How does a small protein grip a surface where greasy side chains lie among acidic ones? Burying hydrocarbon is favorable, but a carboxylate taken out of water needs a new partner. This is the problem posed by a largely helical site on HypA, a hydrogenase maturation factor from Actinomycetes.

Target sequence: MHELAIAESIVDAVCDKAVGRRVHRVTLRVGALTAVVPEAMRFCFDLAVEGTVADGAALEIVELPGAASCRSCGATVMLESPILLCSCGSADLAVTAGRELQIVSMEVG

Starting 82-residue minibinder: QVSRALREVESRTRARATARREGRRSRVTITIPAGASRREKKRTYKIVMSLLQAEGFRVRVEPGEPVDRNRRRAMALNLVVQ

All structures and binding effects here are computed; no binder was made or assayed. Each candidate carries script-chosen swaps and is compared with the parent, the best design so far. Swaps are carried forward only when a candidate becomes the parent.

## Candidate 1

Binder Ala74, in a loop, has no lasting contact, while Leu77, on strand 4, rests against target Phe43. What does A74P+L77V do?

It is predicted to be deleterious, and no reliable complex emerges. The shorter valine may fall short of the aromatic ring, though proline's effect on the loop cannot be separated out here.

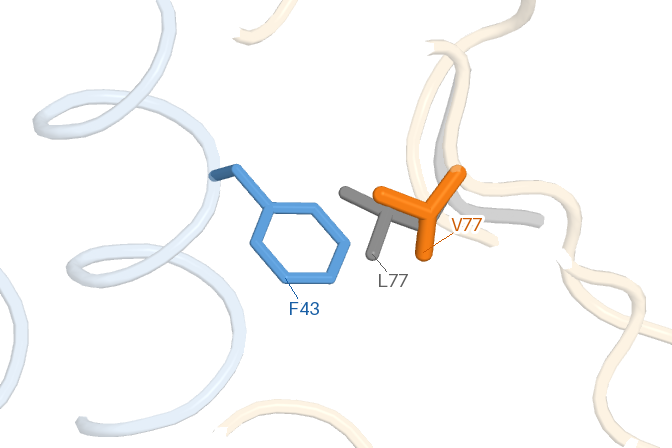
L77V beside target Phe43, with the old side chain gray, the new one orange and target residues blue. Each close-up shows one of several predicted models, with close polar atoms joined by dashes; some don't hold up in repeat predictions, and the text doesn't count them.

## Candidate 2

On binder helix 2, Arg38 lies against target Ala48 and hydrogen-bonds to its backbone. Lys41 and Lys42 form salt bridges with target Glu50 and Glu8 respectively; both touch Leu47, and Lys42 also meets Leu4. How does R38N+K41L+K42L fare?

Predicted binding is reduced, and the binder's placement becomes uncertain. Leucine can imitate lysine's hydrocarbon stem but not its charged tip, so lost salt bridges are a plausible cause, as is asparagine's short reach.

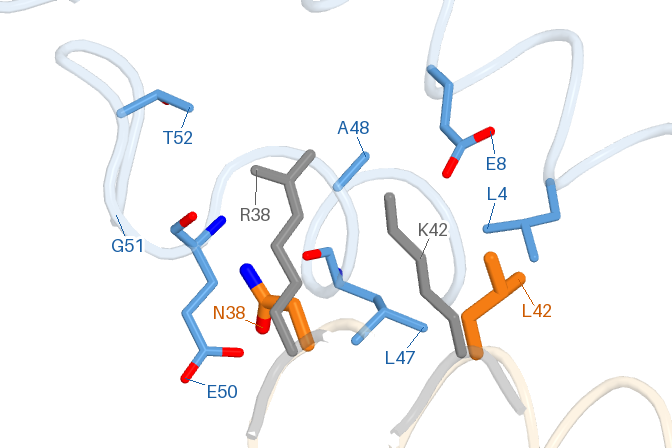
R38N and K42L overlaid on the parent's pose, near target Leu4, Glu8, Leu47 and Ala48.

## Candidate 3

R12V+K41Y+V61I changes the binder's noncontacting Arg12 on helix 1, Lys41 with its bridge to target Glu50, and Val61, which meets target Glu39 and Ala40 from strand 3. What follows?

The trio is predicted to diminish binding, leaving no trustworthy pose. Tyrosine cannot supply the charge that pairs with Glu50, making it a suspect, although no swap is isolated.

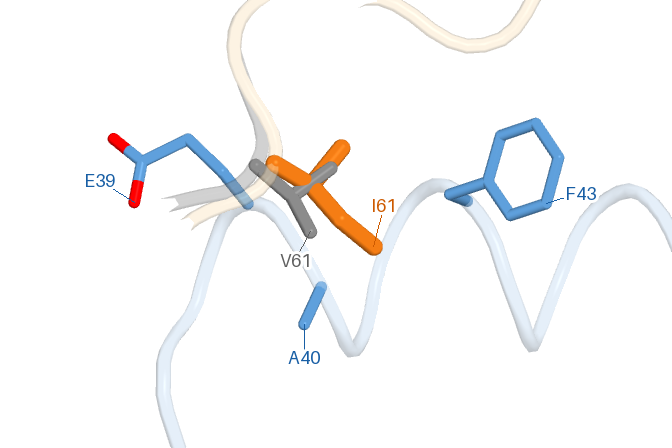
V61I placed on the parent's pose, with target Glu39, Ala40 and Phe43.

## Candidate 4

Binder Arg38 bonds to the backbone of target Ala48. Gln53, on helix 2, grazes target Met1, and loop residue Arg69 brushes target Asp55 and Gly56. What comes of R38M+Q53Y+R69H?

The predicted effect is deleterious, with no dependable docking. Methionine keeps much of arginine's length but cannot donate its hydrogen bond, and mostly neutral histidine may suit Asp55 less well.

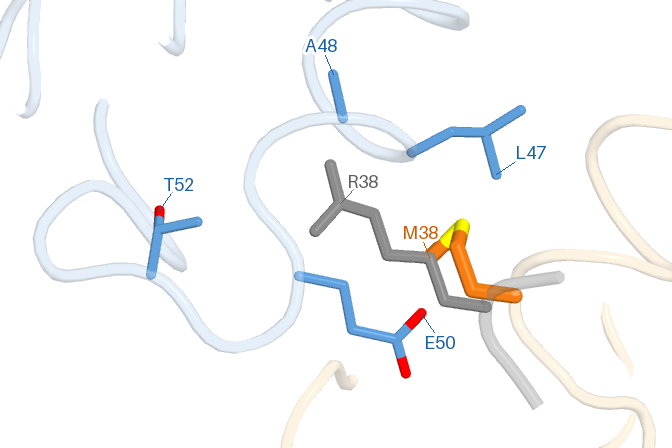
R38M near target Leu47, Ala48, Glu50 and Thr52.

## Candidate 5

Binder Arg69 only skims target Asp55 and Gly56, as Ala76 on strand 4 does target Phe43. How does R69K+A76G compare with the parent?

Predicted binding is reduced, and the complex is poorly defined. Such faint contacts hardly explain this; glycine may loosen the strand that presents the binder's Met75 and Leu77 to Phe43.

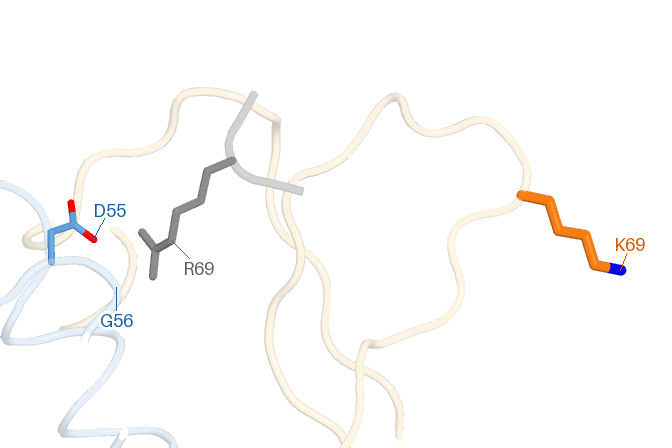
R69K superimposed on the parent's pose, beside target Asp55 and Gly56.

## Candidate 6

Binder Lys46, on helix 2, leans on target Leu4, and Pro63, in a loop, sits against target Glu39. What happens with K46R+P63F?

The pair is predicted to diminish binding, and no convincing arrangement is found. Phenylalanine gives up proline's backbone restraint and puts a large ring near an acid, though the bulkier arginine could also contribute.

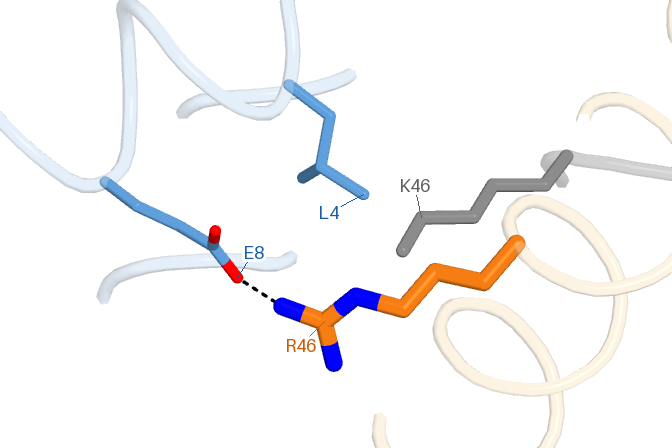
K46R with target Leu4 and Glu8.

## Candidate 7

Binder Ser50, on helix 2, lightly touches target Met1, while Val61 contacts target Glu39 and Ala40. What is the effect of S50D+V61I?

It is predicted to be neutral, so the parent stays. Asp50 makes no persistent contact, and Ile61 keeps Ala40 but not Glu39. An extra carbon appears tolerable at position 61, which points toward the other swaps in candidate 3.

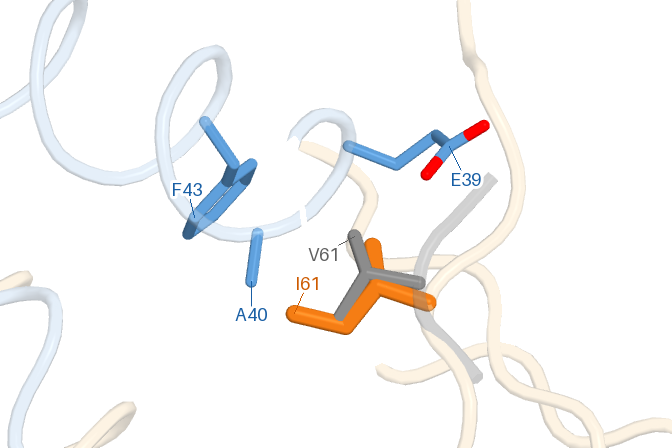
V61I beside target Glu39, Ala40 and Phe43.

## Candidate 8

R38M+K41R+M49L alters three residues of binder helix 2: Arg38 at target Ala48, Lys41 at target Leu47 and Glu50, and Met49, which just reaches target Met1. How does it do?

Predicted binding is reduced, without a credible pose. Arginine preserves the charge at position 41, but its broader tip may fit differently. Methionine again removes the hydrogen-bond donor at position 38.

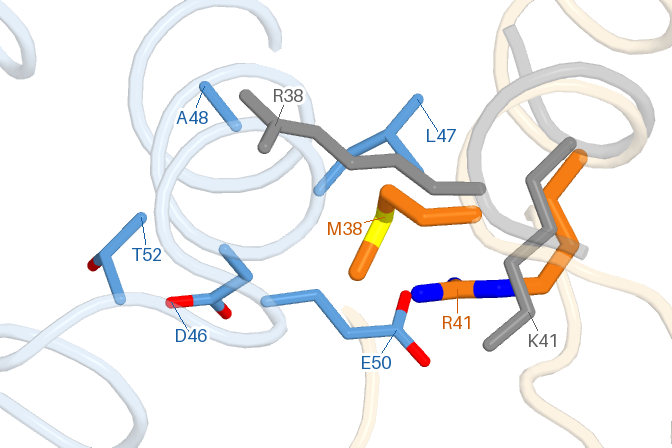
R38M and K41R laid over the parent's pose, near target Leu47, Ala48 and Glu50.

## Candidate 9

Binder Ser50 has a glancing contact with target Met1, and Arg69 with target Asp55 and Gly56. What does S50V+R69H bring?

This candidate is predicted to be deleterious, and its docking is unresolved. Position 50 accepted aspartate, whereas each replacement of Arg69 has accompanied a loss. The arginine may matter more than its contacts suggest, or valine may sit poorly in the helix.

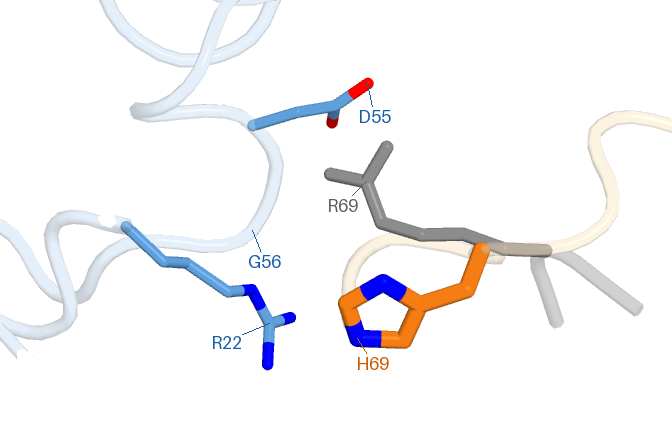
R69H near target Arg22, Asp55 and Gly56.

## Candidate 10

Binder Lys41 pairs with target Glu50, Lys42 pairs with target Glu8, and Lys46 touches target Leu4. What results from K41R+K42E+K46A?

The combination is predicted to diminish binding, and no pose can be trusted. Glu42 would face Glu8 with a like charge, a probable source of repulsion, while alanine offers Leu4 little surface.

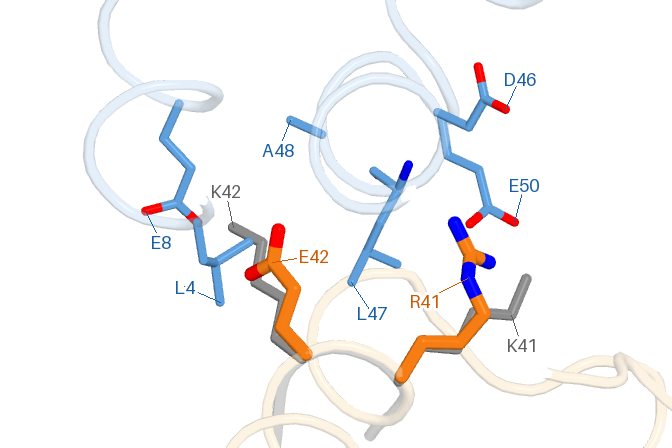
K42E and K41R set on the parent's pose, with target Leu4, Glu8, Leu47 and Glu50.

## Candidate 11

Binder Lys46 rests on target Leu4; loop residues Val67 and Ala74 have no regular partners. How does K46E+V67S+A74P perform?

Predicted binding is improved, and this becomes the parent. Binder Glu46 still meets Leu4, Ser67 grazes target Asp46, and Pro74 makes no lasting contact. The unchanged binder Arg71 gains a salt bridge with target Asp55, perhaps because its loop settles differently.

No single swap can be credited. Still, position 46 evidently need not be positive, and proline's acceptance at 74 casts more suspicion on L77V in candidate 1.

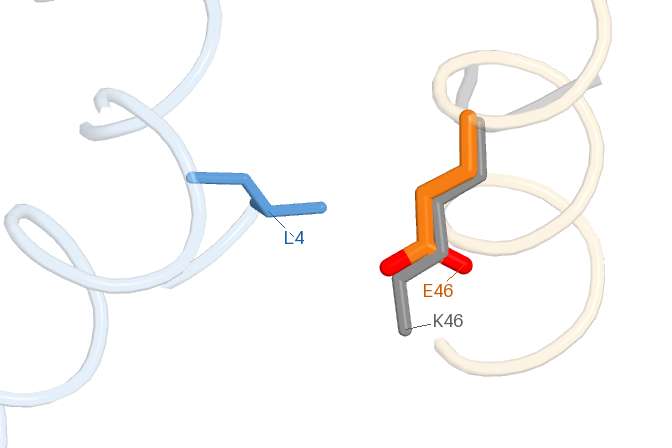
K46E against target Leu4.

## Candidate 12

In the new parent, binder loop residue Gly64 has no stable contact, and Leu77 touches target Phe43. What does G64P+L77V do?

It is predicted to be deleterious, yielding no reliable complex. Valine may again leave Phe43 less covered, and proline may forbid a backbone shape that glycine allows.

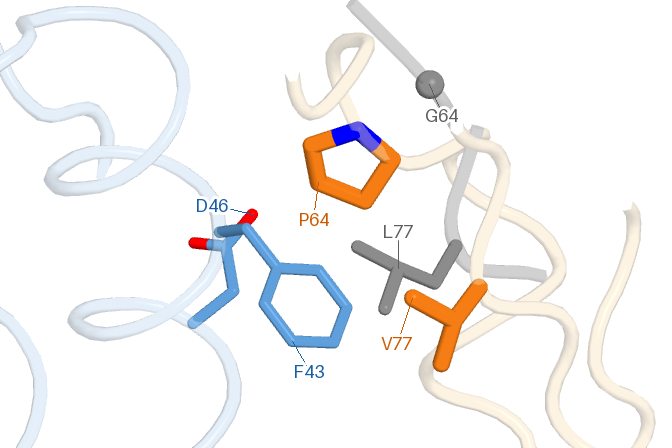
L77V and G64P, with target Phe43 and Asp46.

## Candidate 13

Binder Tyr45, on helix 2, nestles against target Leu4, Phe43 and Cys44, while Ser50 skims target Met1. What is expected of Y45F+S50T?

Predicted binding is sharply reduced, and the placement is uncertain. Phenylalanine keeps the ring and drops only the hydroxyl, for which no hydrogen bond is evident, so the contacts do not explain the loss. The hydroxyl may matter, or threonine, branched near the backbone like the valine in candidate 9, may disturb the helix.

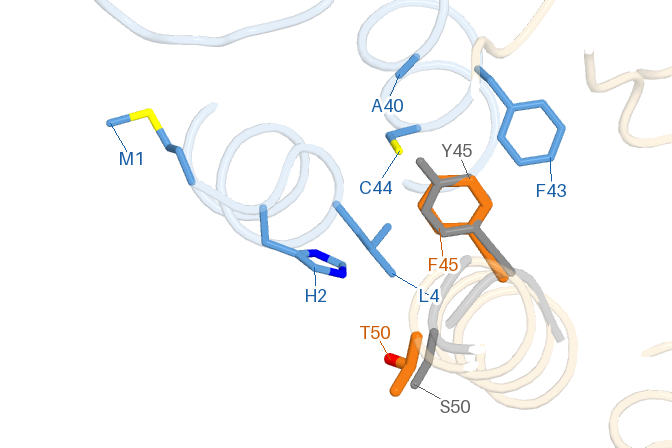
Y45F and S50T near target Met1, Leu4, Phe43 and Cys44.

## Candidate 14

Binder Tyr45 covers target Leu4, Phe43 and Cys44, and Arg71 lies along target Glu50 while bridging to Asp55. What follows from Y45A+R71K?

The pair is predicted to diminish binding greatly, with no well-defined complex. Alanine would leave a gap over the hydrophobic patch, and lysine, though still positive, lacks arginine's fan of hydrogen-bond donors. Either could be responsible.

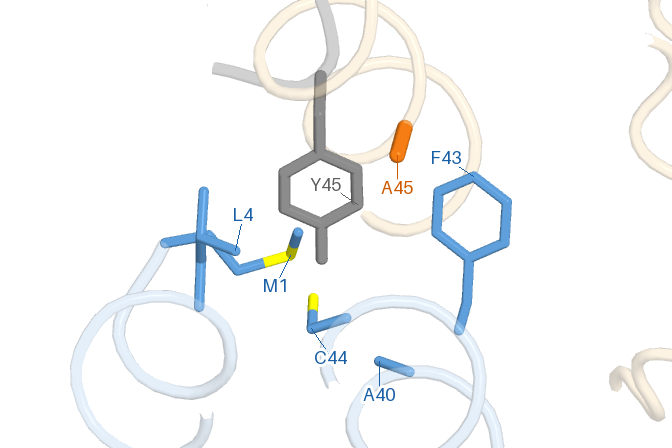
Y45A with target Leu4, Phe43 and Cys44.

## Candidate 15

Binder Lys41 touches target Leu47 and pairs with Glu50; Lys42 touches target Leu4 and pairs with Glu8. How does K41I+K42R fare?

It is predicted to be strongly deleterious, and no dependable pose remains. Isoleucine cannot form the Glu50 bridge, and arginine changes the shape presented to Glu8. Arginine at 41 has also accompanied losses, so lysine's slender form may count along with its charge.

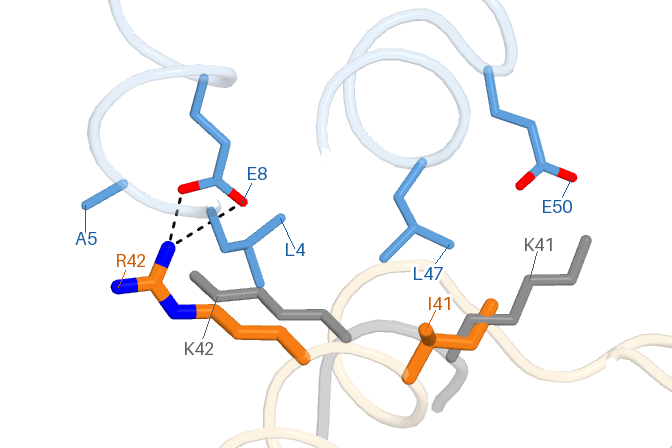
K42R and K41I among target Leu4, Glu8, Leu47 and Glu50.

## Candidate 16

Binder Gly35, in the loop before helix 2, has no consistent contact, and Gln53 brushes target Met1. What comes of G35S+Q53E?

These swaps are predicted to boost binding greatly, and the candidate becomes the parent. Neither new residue holds a steady contact. The gains appear elsewhere: binder Ser67 forms hydrogen bonds with target Asp46, including one through backbone, and Arg71 bonds to the backbone of that aspartate. The effect is presumably indirect, perhaps a steadier helix or a slight shift in seating, and cannot be assigned to either swap.

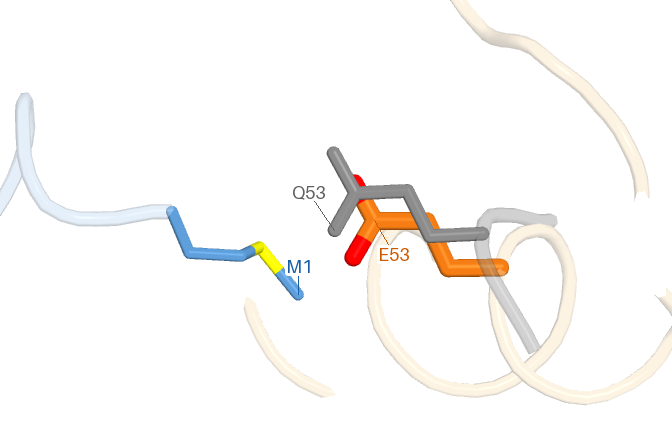
Q53E near target Met1.

## Candidate 17

Binder Met49 now lies against target Met1, while loop residues Glu62 and Pro66 graze target Glu39 and Asp46 respectively. What does M49Q+E62Q+P66E do?

Predicted binding is greatly reduced, with the docking unresolved. Glutamine at 49 makes a greasy contact polar. Glu66 could both loosen the loop next to Ser67 and repel Asp46.

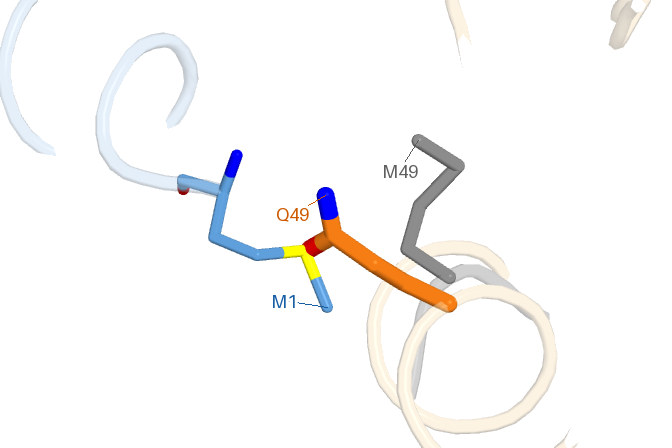
M49Q overlaid on the parent's pose, beside target Met1.

## Candidate 18

Binder Arg60, on strand 3, and Gly64 make no sustained contacts, whereas Leu77 meets target Phe43. How does R60L+G64P+L77V compare?

It is predicted to be highly deleterious, and no credible arrangement appears. Every candidate containing L77V has lost ground, consistent with Phe43 needing leucine's reach, but each also introduced a proline.

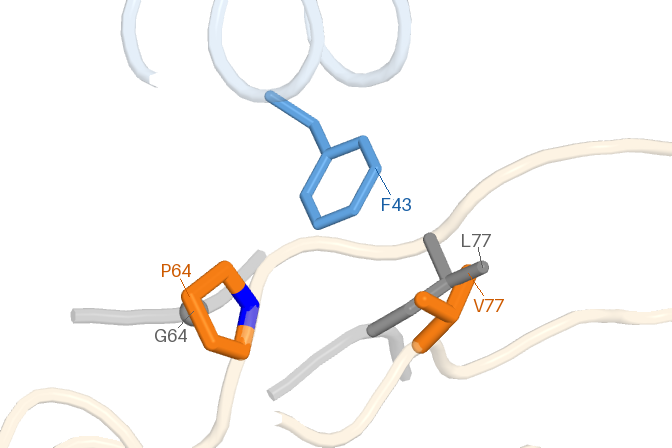
L77V and G64P, shown with target Phe43.

## Candidate 19

Binder Ala36, in a loop, skims target Glu50. Arg38 lies against target Ala48 and Glu50 and bonds to both backbones, and Met49 touches target Met1. What is the result of A36H+R38F+M49L?

The set is predicted to diminish binding severely, leaving the pose in doubt. Phenylalanine cannot donate hydrogen bonds to backbone carbonyls, echoing the earlier losses with asparagine and methionine, which lack arginine's reach or its donors. The other swaps may contribute.

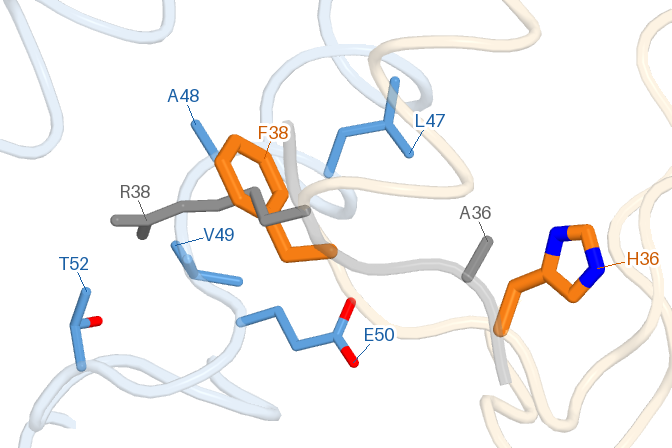
R38F and A36H near target Leu47, Ala48, Val49 and Glu50.

## What the target asks for

The best design is candidate 16, which carries G35S+K46E+Q53E+V67S+A74P. Its predicted binding is greatly improved over the start, and its interface is modelled with confidence.

Final sequence: QVSRALREVESRTRARATARREGRRSRVTITIPASASRREKKRTYEIVMSLLEAEGFRVRVEPGEPSDRNRRRPMALNLVVQ

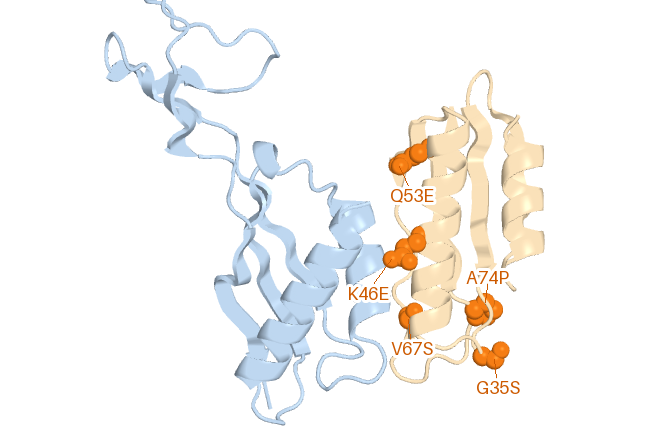
The final complex, with the target pale blue, the binder pale orange and side chains that differ from the start as orange spheres.

The predictions favor a hydrophobic center ringed by polar partners. In the center, binder Tyr45 covers target Leu4, Phe43 and Cys44, Met75 and Leu77 add long nonpolar side chains at Phe43, and Met49 meets Met1. Binder position 61 takes valine or isoleucine against target Ala40, Pro63 sits by target Glu39, and position 46 can touch target Leu4 with glutamate.

Around this, they favor binder Lys41 and Lys42 opposite target Glu50 and Glu8, and Arg38 reaching the backbone of Ala48 and Glu50. In the binder's loop, Ser67 offers a small polar partner for target Asp46, and Arg71 bridges to Asp46 and Asp55. Binder Arg69 is worth keeping by Asp55 and Gly56, despite the like charge of target Arg22 nearby.

The predictions disfavor neutralizing or reversing these positive residues, shrinking the side chains over Phe43, and assuming that lysine and arginine are interchangeable. Since swaps always came in groups, these preferences are inferences. Positions at the margins also deserve attention, because both predicted gains came with new bonds from residues that the candidate left unchanged.